Interviewer: A helix-borne tryptophan marks the site an antibody Fv is modelled against on mouse developmental pluripotency-associated protein 5A.

The target is: MMVTLVTRKDIPPWVKVPEDLKDPEVFQVQSLVLKYLFGPQGSRMSHIEQVSQAMFELKNLESPEELIEVFIYGSQNNKIRAKWMLQSMAERYHLRQQKGVLKLEESMKTLELGQCIE

The starting Fv is: VH: QVQLQQSGPRLVRPSQTLSLTCAISGDSVSSSSSAWSWIRQSPSRGLEWLGRTYLRSSWKDDYAVSVKSRITVNPDTSRNQFTLQLNSVTPEDTALYYCARSELRRGRLSFYFDYWGQGTLVTVSS VL: QSALTQPASVSGSPGQSITISCTGTSSGVGIKGYVSWYQQHPDKAPKVLLYEAKKRPSGVSSRFSGSKSGNTASLTISGLQAEDQADYHCSSYSYFPMWVFGGGTKLTVL

Folding the sequences together gives this model.
Amino acid sequence: MMVTLVTRKDIPPWVKVPEDLKDPEVFQVQSLVLKYLFGPQGSRMSHIEQVSQAMFELKNLESPEELIEVFIYGSQNNKIRAKWMLQSMAERYHLRQQKGVLKLEESMKTLELGQCIE
Amino acid sequence: QVQLQQSGPRLVRPSQTLSLTCAISGDSVSSSSSAWSWIRQSPSRGLEWLGRTYLRSSWKDDYAVSVKSRITVNPDTSRNQFTLQLNSVTPEDTALYYCARSELRRGRLSFYFDYWGQGTLVTVSS
Amino acid sequence: QSALTQPASVSGSPGQSITISCTGTSSGVGIKGYVSWYQQHPDKAPKVLLYEAKKRPSGVSSRFSGSKSGNTASLTISGLQAEDQADYHCSSYSYFPMWVFGGGTKLTVL
């Protein structure tokens, strides 16, 4: 099985060494949740990359019901932190559906504040 | 046929680490189409998925938010098994623990637990 | 406090059909096409009956069928038999990579 990377024009400056491009973390999410995470047409993706100091690539392998794989590149600590941030944002989407309107801006403010993982 | 055989201690003291092992026959822990999970069951919370490990370019893991600060799931390819470690246990961690297999399908959500271990009742008490 | 709601118990007589429901919470947590159903006899591990709401793995009786509509998935057992007396659990793959289980339904065969 081969995973095809989507071509990028630029690698962000925080991806500094060749090892940061190897062995990505993988976050699987339904396509309908992805719009909440990254905004319409991925408009928030660059901002989330900058805040988390990671690089994201999306793989859409199949049909409309499919998972989207988010490949997360960067240093080991940054990859894992970014994965946890995306999981937390997906959980806030869950809460938004339960409690009406929770703004993505609140999730982004939490992400921008950056907490110690410890 | 795939079989999952569990082992590990049944009594653990609070603040210690719960450790369980799941031995696999009929499949490989390193199979690219399989993921290996721990699930627990208690009267108050029912069935609760805890975490999984699976192999892609390297070993990957996913953990439930409720335990991710305390849990590790490790593969052991030489023994064809995987383990659960849950640190700093409290009586709330008393449960019947199962290991389970699920399939990973490229681009499709067909995840379900098709093979389960026999279960290990772990009691956390002083 | 399960995100998936099942009735605590259902009962039926041999030969009848019964249906067990599994509903996302009233606040909008939904059932996706990734619903699975498990049968669990006392002191046994769960056994998968259905996946993707209605697909049966090899070896599962056609008496077990499933459906999904809106925010509710259903398991139907036709031709009820004494050995169907067990607990039944639904689960769904959530918006983050983890499974969510219903609270379980005890089926009693009268």

Designer: Every structure and binding effect here is inferred by computation, not observed. HC and LC mark the antibody's heavy and light chains, each numbered sequentially; unprefixed residue numbers are the target's.

Interviewer: What are leucine in place of LC Lys32, methionine in place of LC Tyr95 and arginine in place of LC Phe96 likely to do to binding?

Designer: Likely diminish it greatly, so the start remains the parent. LC Tyr95 rests against His94, and losing that may matter, but the mutant cannot be placed reliably enough to tell.

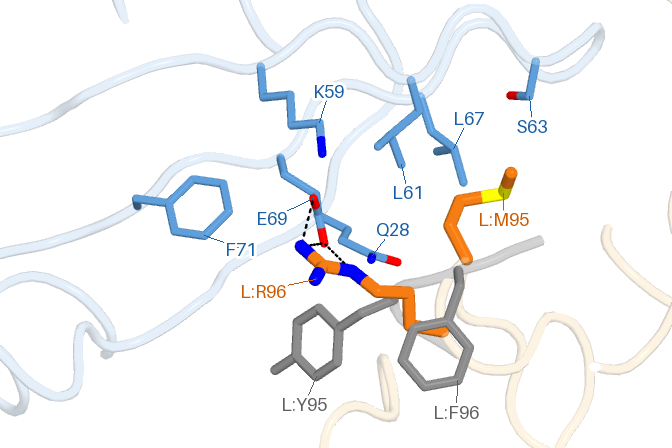
LC Met95 and LC Arg96 (orange), with the overlaid old side chains (gray), near target Gln28 and Leu67 (blue). Here and below, any dashes link polar atoms that lie close in one sampled model; the text counts only contacts that most of the models share.

Interviewer: Might phenylalanine in place of HC Leu109, leucine in place of LC Tyr34 and asparagine in place of LC Pro97 weaken binding?

Designer: No; this should bind better, and it becomes the parent. HC position 109 moves from Leu67 to Gln28, while LC Leu34 takes up Leu67. Where proline only grazes the target, LC Asn97 meets Phe27 and hydrogen-bonds to the Val26 and Gln28 backbone. Unlike proline, asparagine can donate hydrogen bonds, which plausibly suits this strand, though its share isn't isolated.

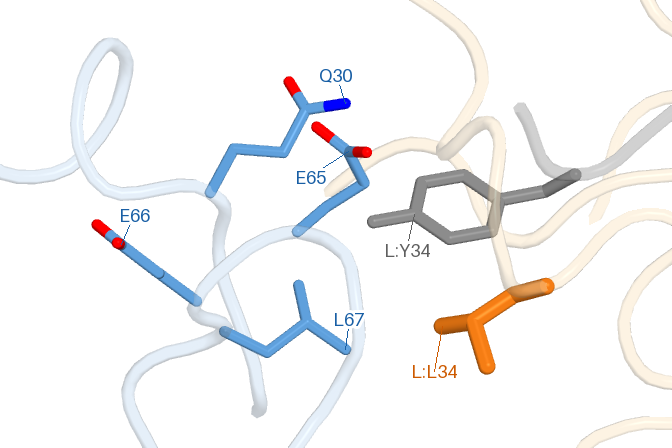
Leucine in place of LC Tyr34, near Glu65 and Leu67.

Interviewer: How is the bound state affected by valine in place of HC Phe109, glycine in place of HC Ser110, lysine in place of LC Ile31 and leucine in place of LC Tyr93?

Designer: It is predicted to be destabilised. Packing on Gln28 and Leu67 fades as both rings go, and LC Lys31 lacks isoleucine's contact with Glu65.

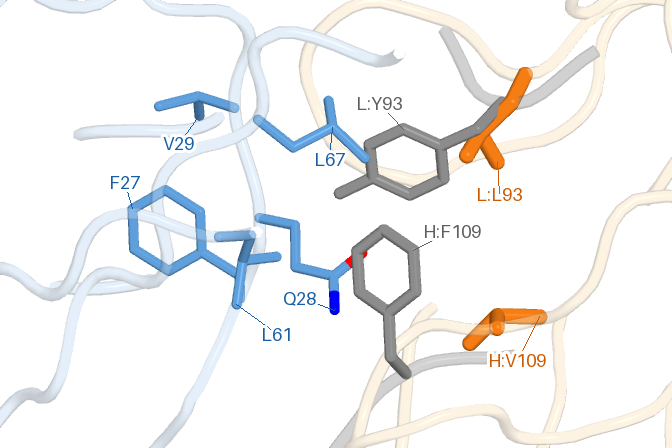
LC Leu93 and HC Val109, near Gln28 and Leu67.

Interviewer: Describe the change in predicted affinity with tyrosine in place of LC Gly33.

Designer: Predicted affinity holds steady, so the parent stays. Glycine skims Glu65, whereas tyrosine lies against Gln30 and hydrogen-bonds to Glu66. The pose shifts too, perhaps offsetting those additions.

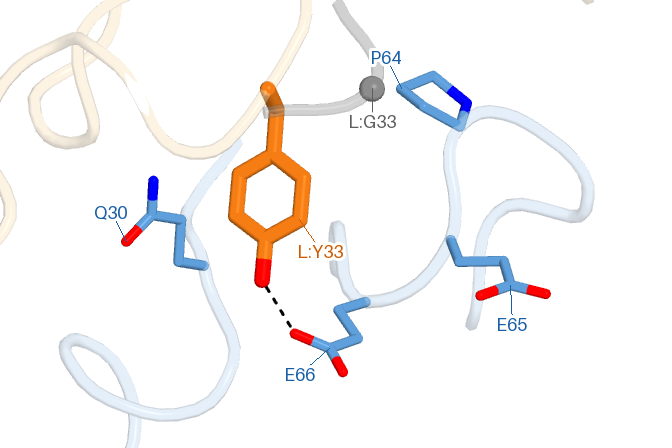
Tyrosine in place of LC Gly33, near Gln30 and Glu66.

Interviewer: I'm tempted to drop the mutant with lysine in place of LC Ile31, leucine in place of LC Lys32 and serine in place of LC Tyr93. Would I miss a better binder?

Designer: No, it should bind about the same. These positions surrender most of their packing on Glu65, Gln28 and Leu67, but a backbone hydrogen bond from LC Lys31 to Gln30 may compensate.

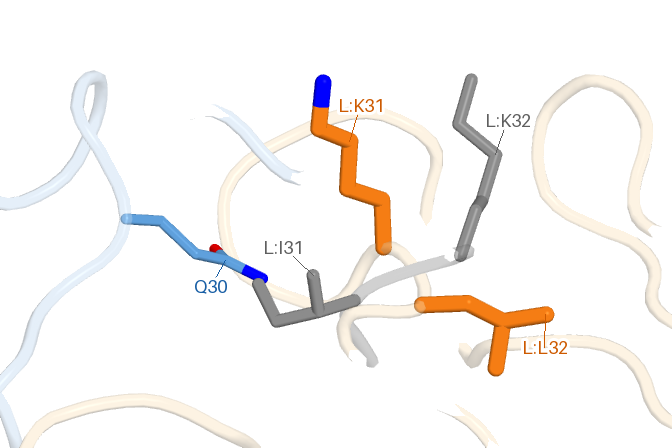
LC Lys31 and LC Leu32 near Gln30, with the parent overlaid.

Interviewer: What's the likely effect of leucine in place of HC Arg108, asparagine in place of LC Val29, tyrosine in place of LC Ile31 and tryptophan in place of LC Phe96?

Designer: Diminished binding is predicted. Tryptophan keeps phenylalanine's contacts with Phe27 and Leu86 and also reaches Leu37 and Val70, but the pose shifts and LC position 29 leaves His94. The larger ring may fit only at a cost elsewhere.

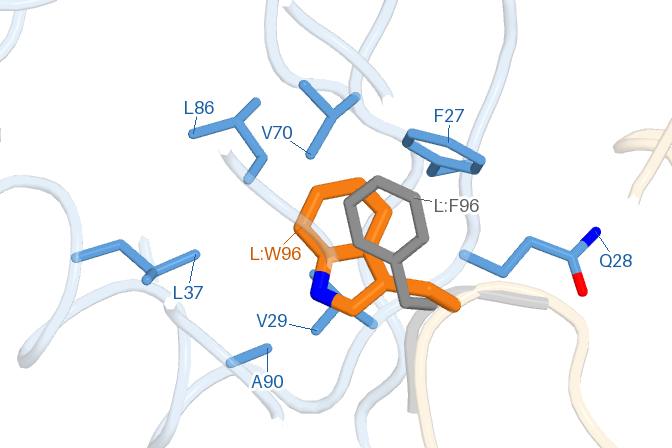
Tryptophan in place of LC Phe96, among Phe27, Leu37, Val70 and Leu86.

Interviewer: Might binding be poorer with glycine in place of HC Arg106, lysine in place of LC Ile31, tryptophan in place of LC Tyr93 and leucine in place of LC Ser94?

Designer: Yes, poorer binding is expected. Tryptophan preserves tyrosine's contacts and LC Leu94 reaches His94. However, LC position 31 lets go of Glu65, and HC Lys60 loses its salt bridge to Glu25, which may outweigh the gains.

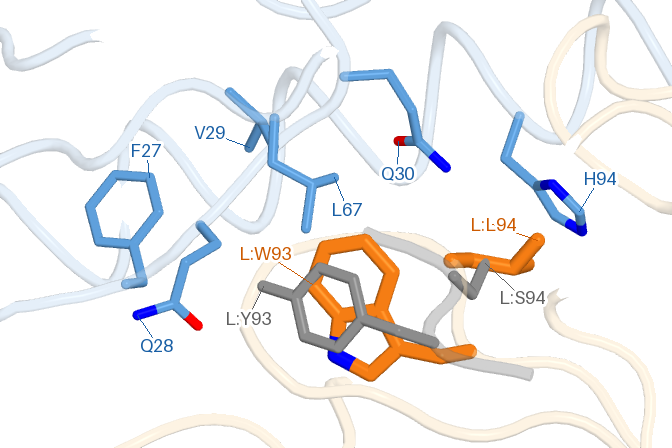
LC Trp93 and LC Leu94, near Gln28, Leu67 and His94.

Interviewer: How would you characterise the bound state with histidine in place of HC Phe109, glutamine in place of LC Ser27, lysine in place of LC Tyr95 and methionine in place of LC Asn97?

Designer: As strongly destabilised in the prediction, with no trustworthy pose. In the parent, LC Tyr95 covers Ala90, Glu91 and His94 while LC Asn97 holds the strand, so the mutations may remove two anchors together.

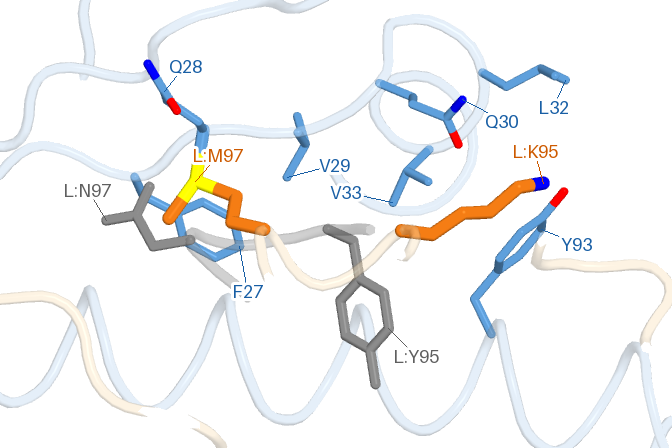
LC Lys95 and LC Met97, with target Phe27, Gln28 and Tyr93.

Interviewer: Describe predicted affinity with tyrosine in place of HC Lys60, valine in place of HC Arg108 and methionine in place of LC Phe96.

Designer: Predicted affinity falls, and the antibody sits differently. Lysine pairs with the acidic Asp23 and Glu25; the uncharged tyrosine instead meets Lys59, Leu61 and Glu69. Losing those salt bridges may release the original pose.

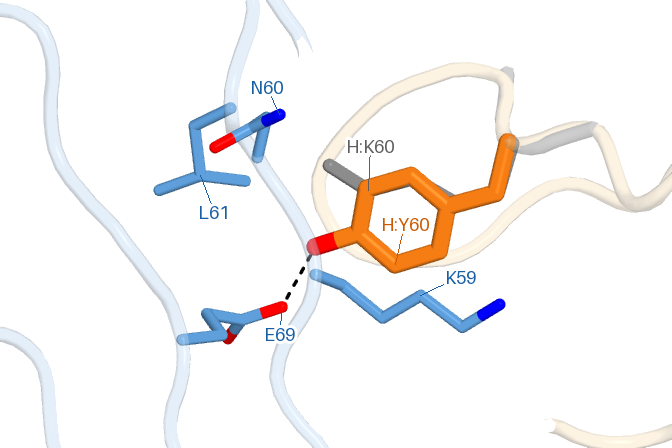
Tyrosine in place of HC Lys60, near Lys59, Leu61 and Glu69, with the parent overlaid.

Interviewer: Would I miss a better binder by skipping glutamine in place of HC Leu104, lysine in place of LC Ile31, and leucines in place of LC Tyr93 and LC Ser94?

Designer: No, predicted binding is similar. LC Lys31 again leaves Glu65, but the leucines touch Leu67 and His94 and add backbone hydrogen bonds to Gln30 and His94, possibly balancing that. Neither residue at HC position 104 steadily touches the target.

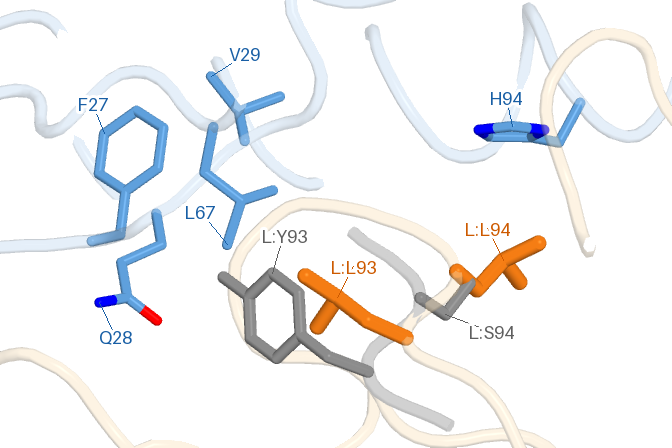
LC Leu93 and LC Leu94, near Leu67 and His94.

Interviewer: What are leucine in place of LC Lys32, alanine in place of LC Gly33 and proline in place of LC Asn97 likely to do?

Designer: They are expected to diminish binding. Alanine takes over lysine's contact with Glu65, but proline settles on Gln87 in a shifted pose. Losing asparagine's hydrogen bonds to Val26 and Gln28 is a plausible cause.

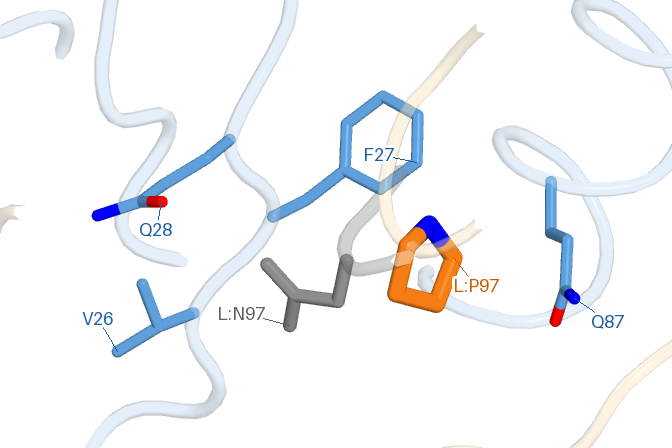
Proline in place of LC Asn97, with Val26, Gln28 and Gln87.

Interviewer: Might the mutant with glycine in place of LC Phe96 bind more poorly?

Designer: No; it should bind better, and it becomes the parent. Phenylalanine presses against Phe27, Lys83, Leu86 and Gln87, whereas glycine only brushes the surface, and LC Met98 now reaches Gln87. The contacts don't readily explain the gain; perhaps glycine relieves crowding or loop strain.

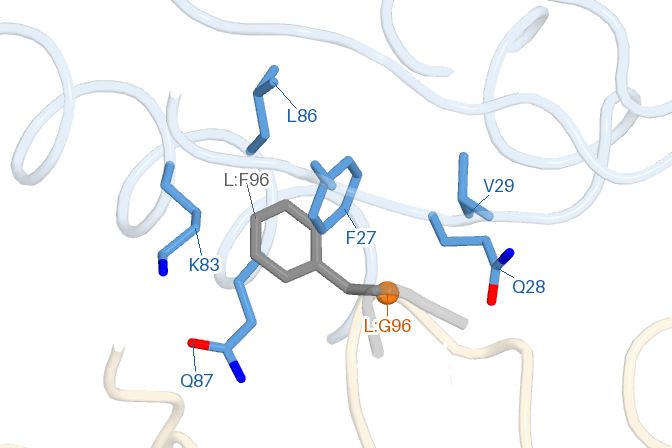
Glycine in place of LC Phe96, near Phe27, Leu86 and Gln87.

Interviewer: How does the bound state respond to arginine in place of HC Ser57, leucine in place of HC Phe109, tyrosine in place of LC Val29 and serine in place of LC Leu34?

Designer: Its computed stability is essentially unaltered. HC Arg57 adds contact with Lys22, a like charge, and HC Leu109 keeps hold of Gln28. LC Tyr29 extends to target Tyr93 and His94, while LC Ser34 gives up Leu67, so gains and losses may cancel.

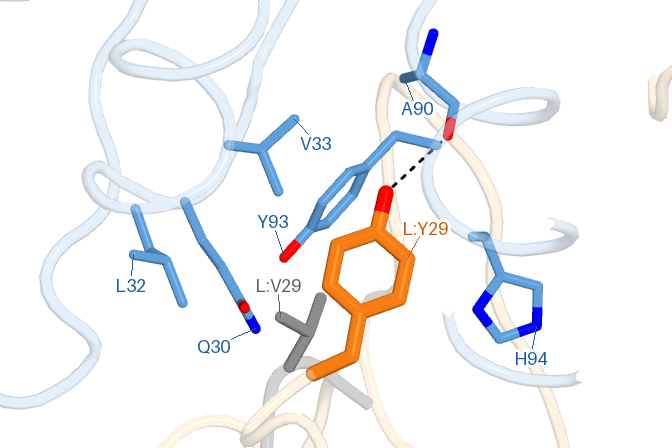
Tyrosine in place of LC Val29, near target Val33, Tyr93 and His94.

Interviewer: Describe the effect of threonine in place of HC Ser57, proline in place of HC Phe109 and leucine in place of LC Ser94.

Designer: Predicted affinity falls. Threonine touches Asp23 as serine does, and LC position 94 trades Gln30 for His94. Proline loses phenylalanine's packing and backbone hydrogen bond with Gln28, perhaps because it constrains the loop and lacks an amide hydrogen.

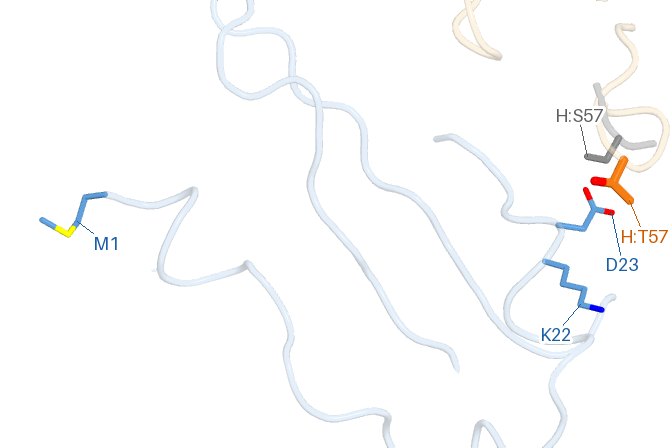
Threonine in place of HC Ser57, near Lys22 and Asp23.

Interviewer: I'm tempted to drop arginine in place of HC Ser57 combined with leucines in place of HC Arg108, HC Phe109 and LC Tyr93. Would I miss a better binder?

Designer: Yes, keep it as the parent; predicted binding is slightly better. HC position 108 moves from Leu61 to Val26 and hydrogen-bonds through its backbone to Gln28, as HC Leu109 loosens there. LC Leu93 sits closer against Gln28 and makes a backbone hydrogen bond to Gln30, while HC Arg57 adds Lys22. A better fit along the strand may explain the small gain.

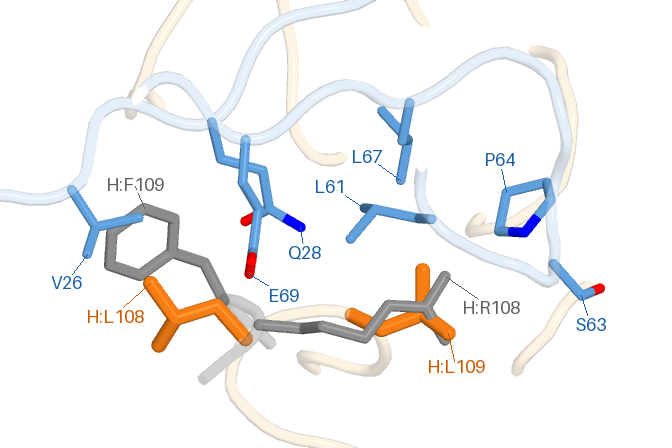
HC Leu108 and HC Leu109, near Val26, Gln28 and Leu67.

Interviewer: Which design comes out best overall?

Designer: That one. It is predicted to bind far better than the start, with moderate confidence in its interface. It carries HC Arg57, HC Leu108, LC Leu34, LC Leu93, LC Gly96 and LC Asn97, with HC position 109 back to leucine.

Its sequence is: VH: QVQLQQSGPRLVRPSQTLSLTCAISGDSVSSSSSAWSWIRQSPSRGLEWLGRTYLRRSWKDDYAVSVKSRITVNPDTSRNQFTLQLNSVTPEDTALYYCARSELRRGLLSFYFDYWGQGTLVTVSS VL: QSALTQPASVSGSPGQSITISCTGTSSGVGIKGLVSWYQQHPDKAPKVLLYEAKKRPSGVSSRFSGSKSGNTASLTISGLQAEDQADYHCSSLSYGNMWVFGGGTKLTVL

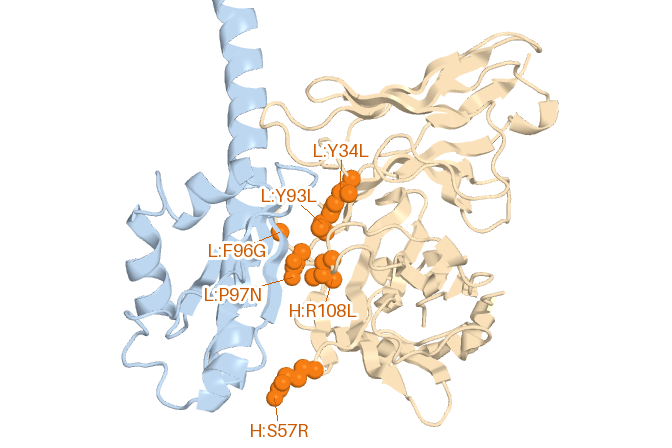
The final complex, target pale blue and binder pale orange, with side chains that differ from the start as orange spheres.

Interviewer: What does this target want from a binder?

Designer: The predictions favor hydrogen bonds and modest packing along the strand from Val26 to Gln30, supplied by LC Asn97, HC Leu108 and LC Leu93. They favor glycine at LC position 96, the only improvement traced to a single mutation. Around that centre, they favor complementary charges, HC Lys60 against Asp23 and Glu25 and HC Asp62 against Lys83, with HC Lys68 lying on Trp84 and the aromatic LC Tyr95 on His94.

They argue against replacing LC Tyr95 or HC Lys60, enlarging LC position 96, or putting proline at LC position 97 or HC position 109. Those cautions rest mostly on combined mutations, so the blame for each remains an inference.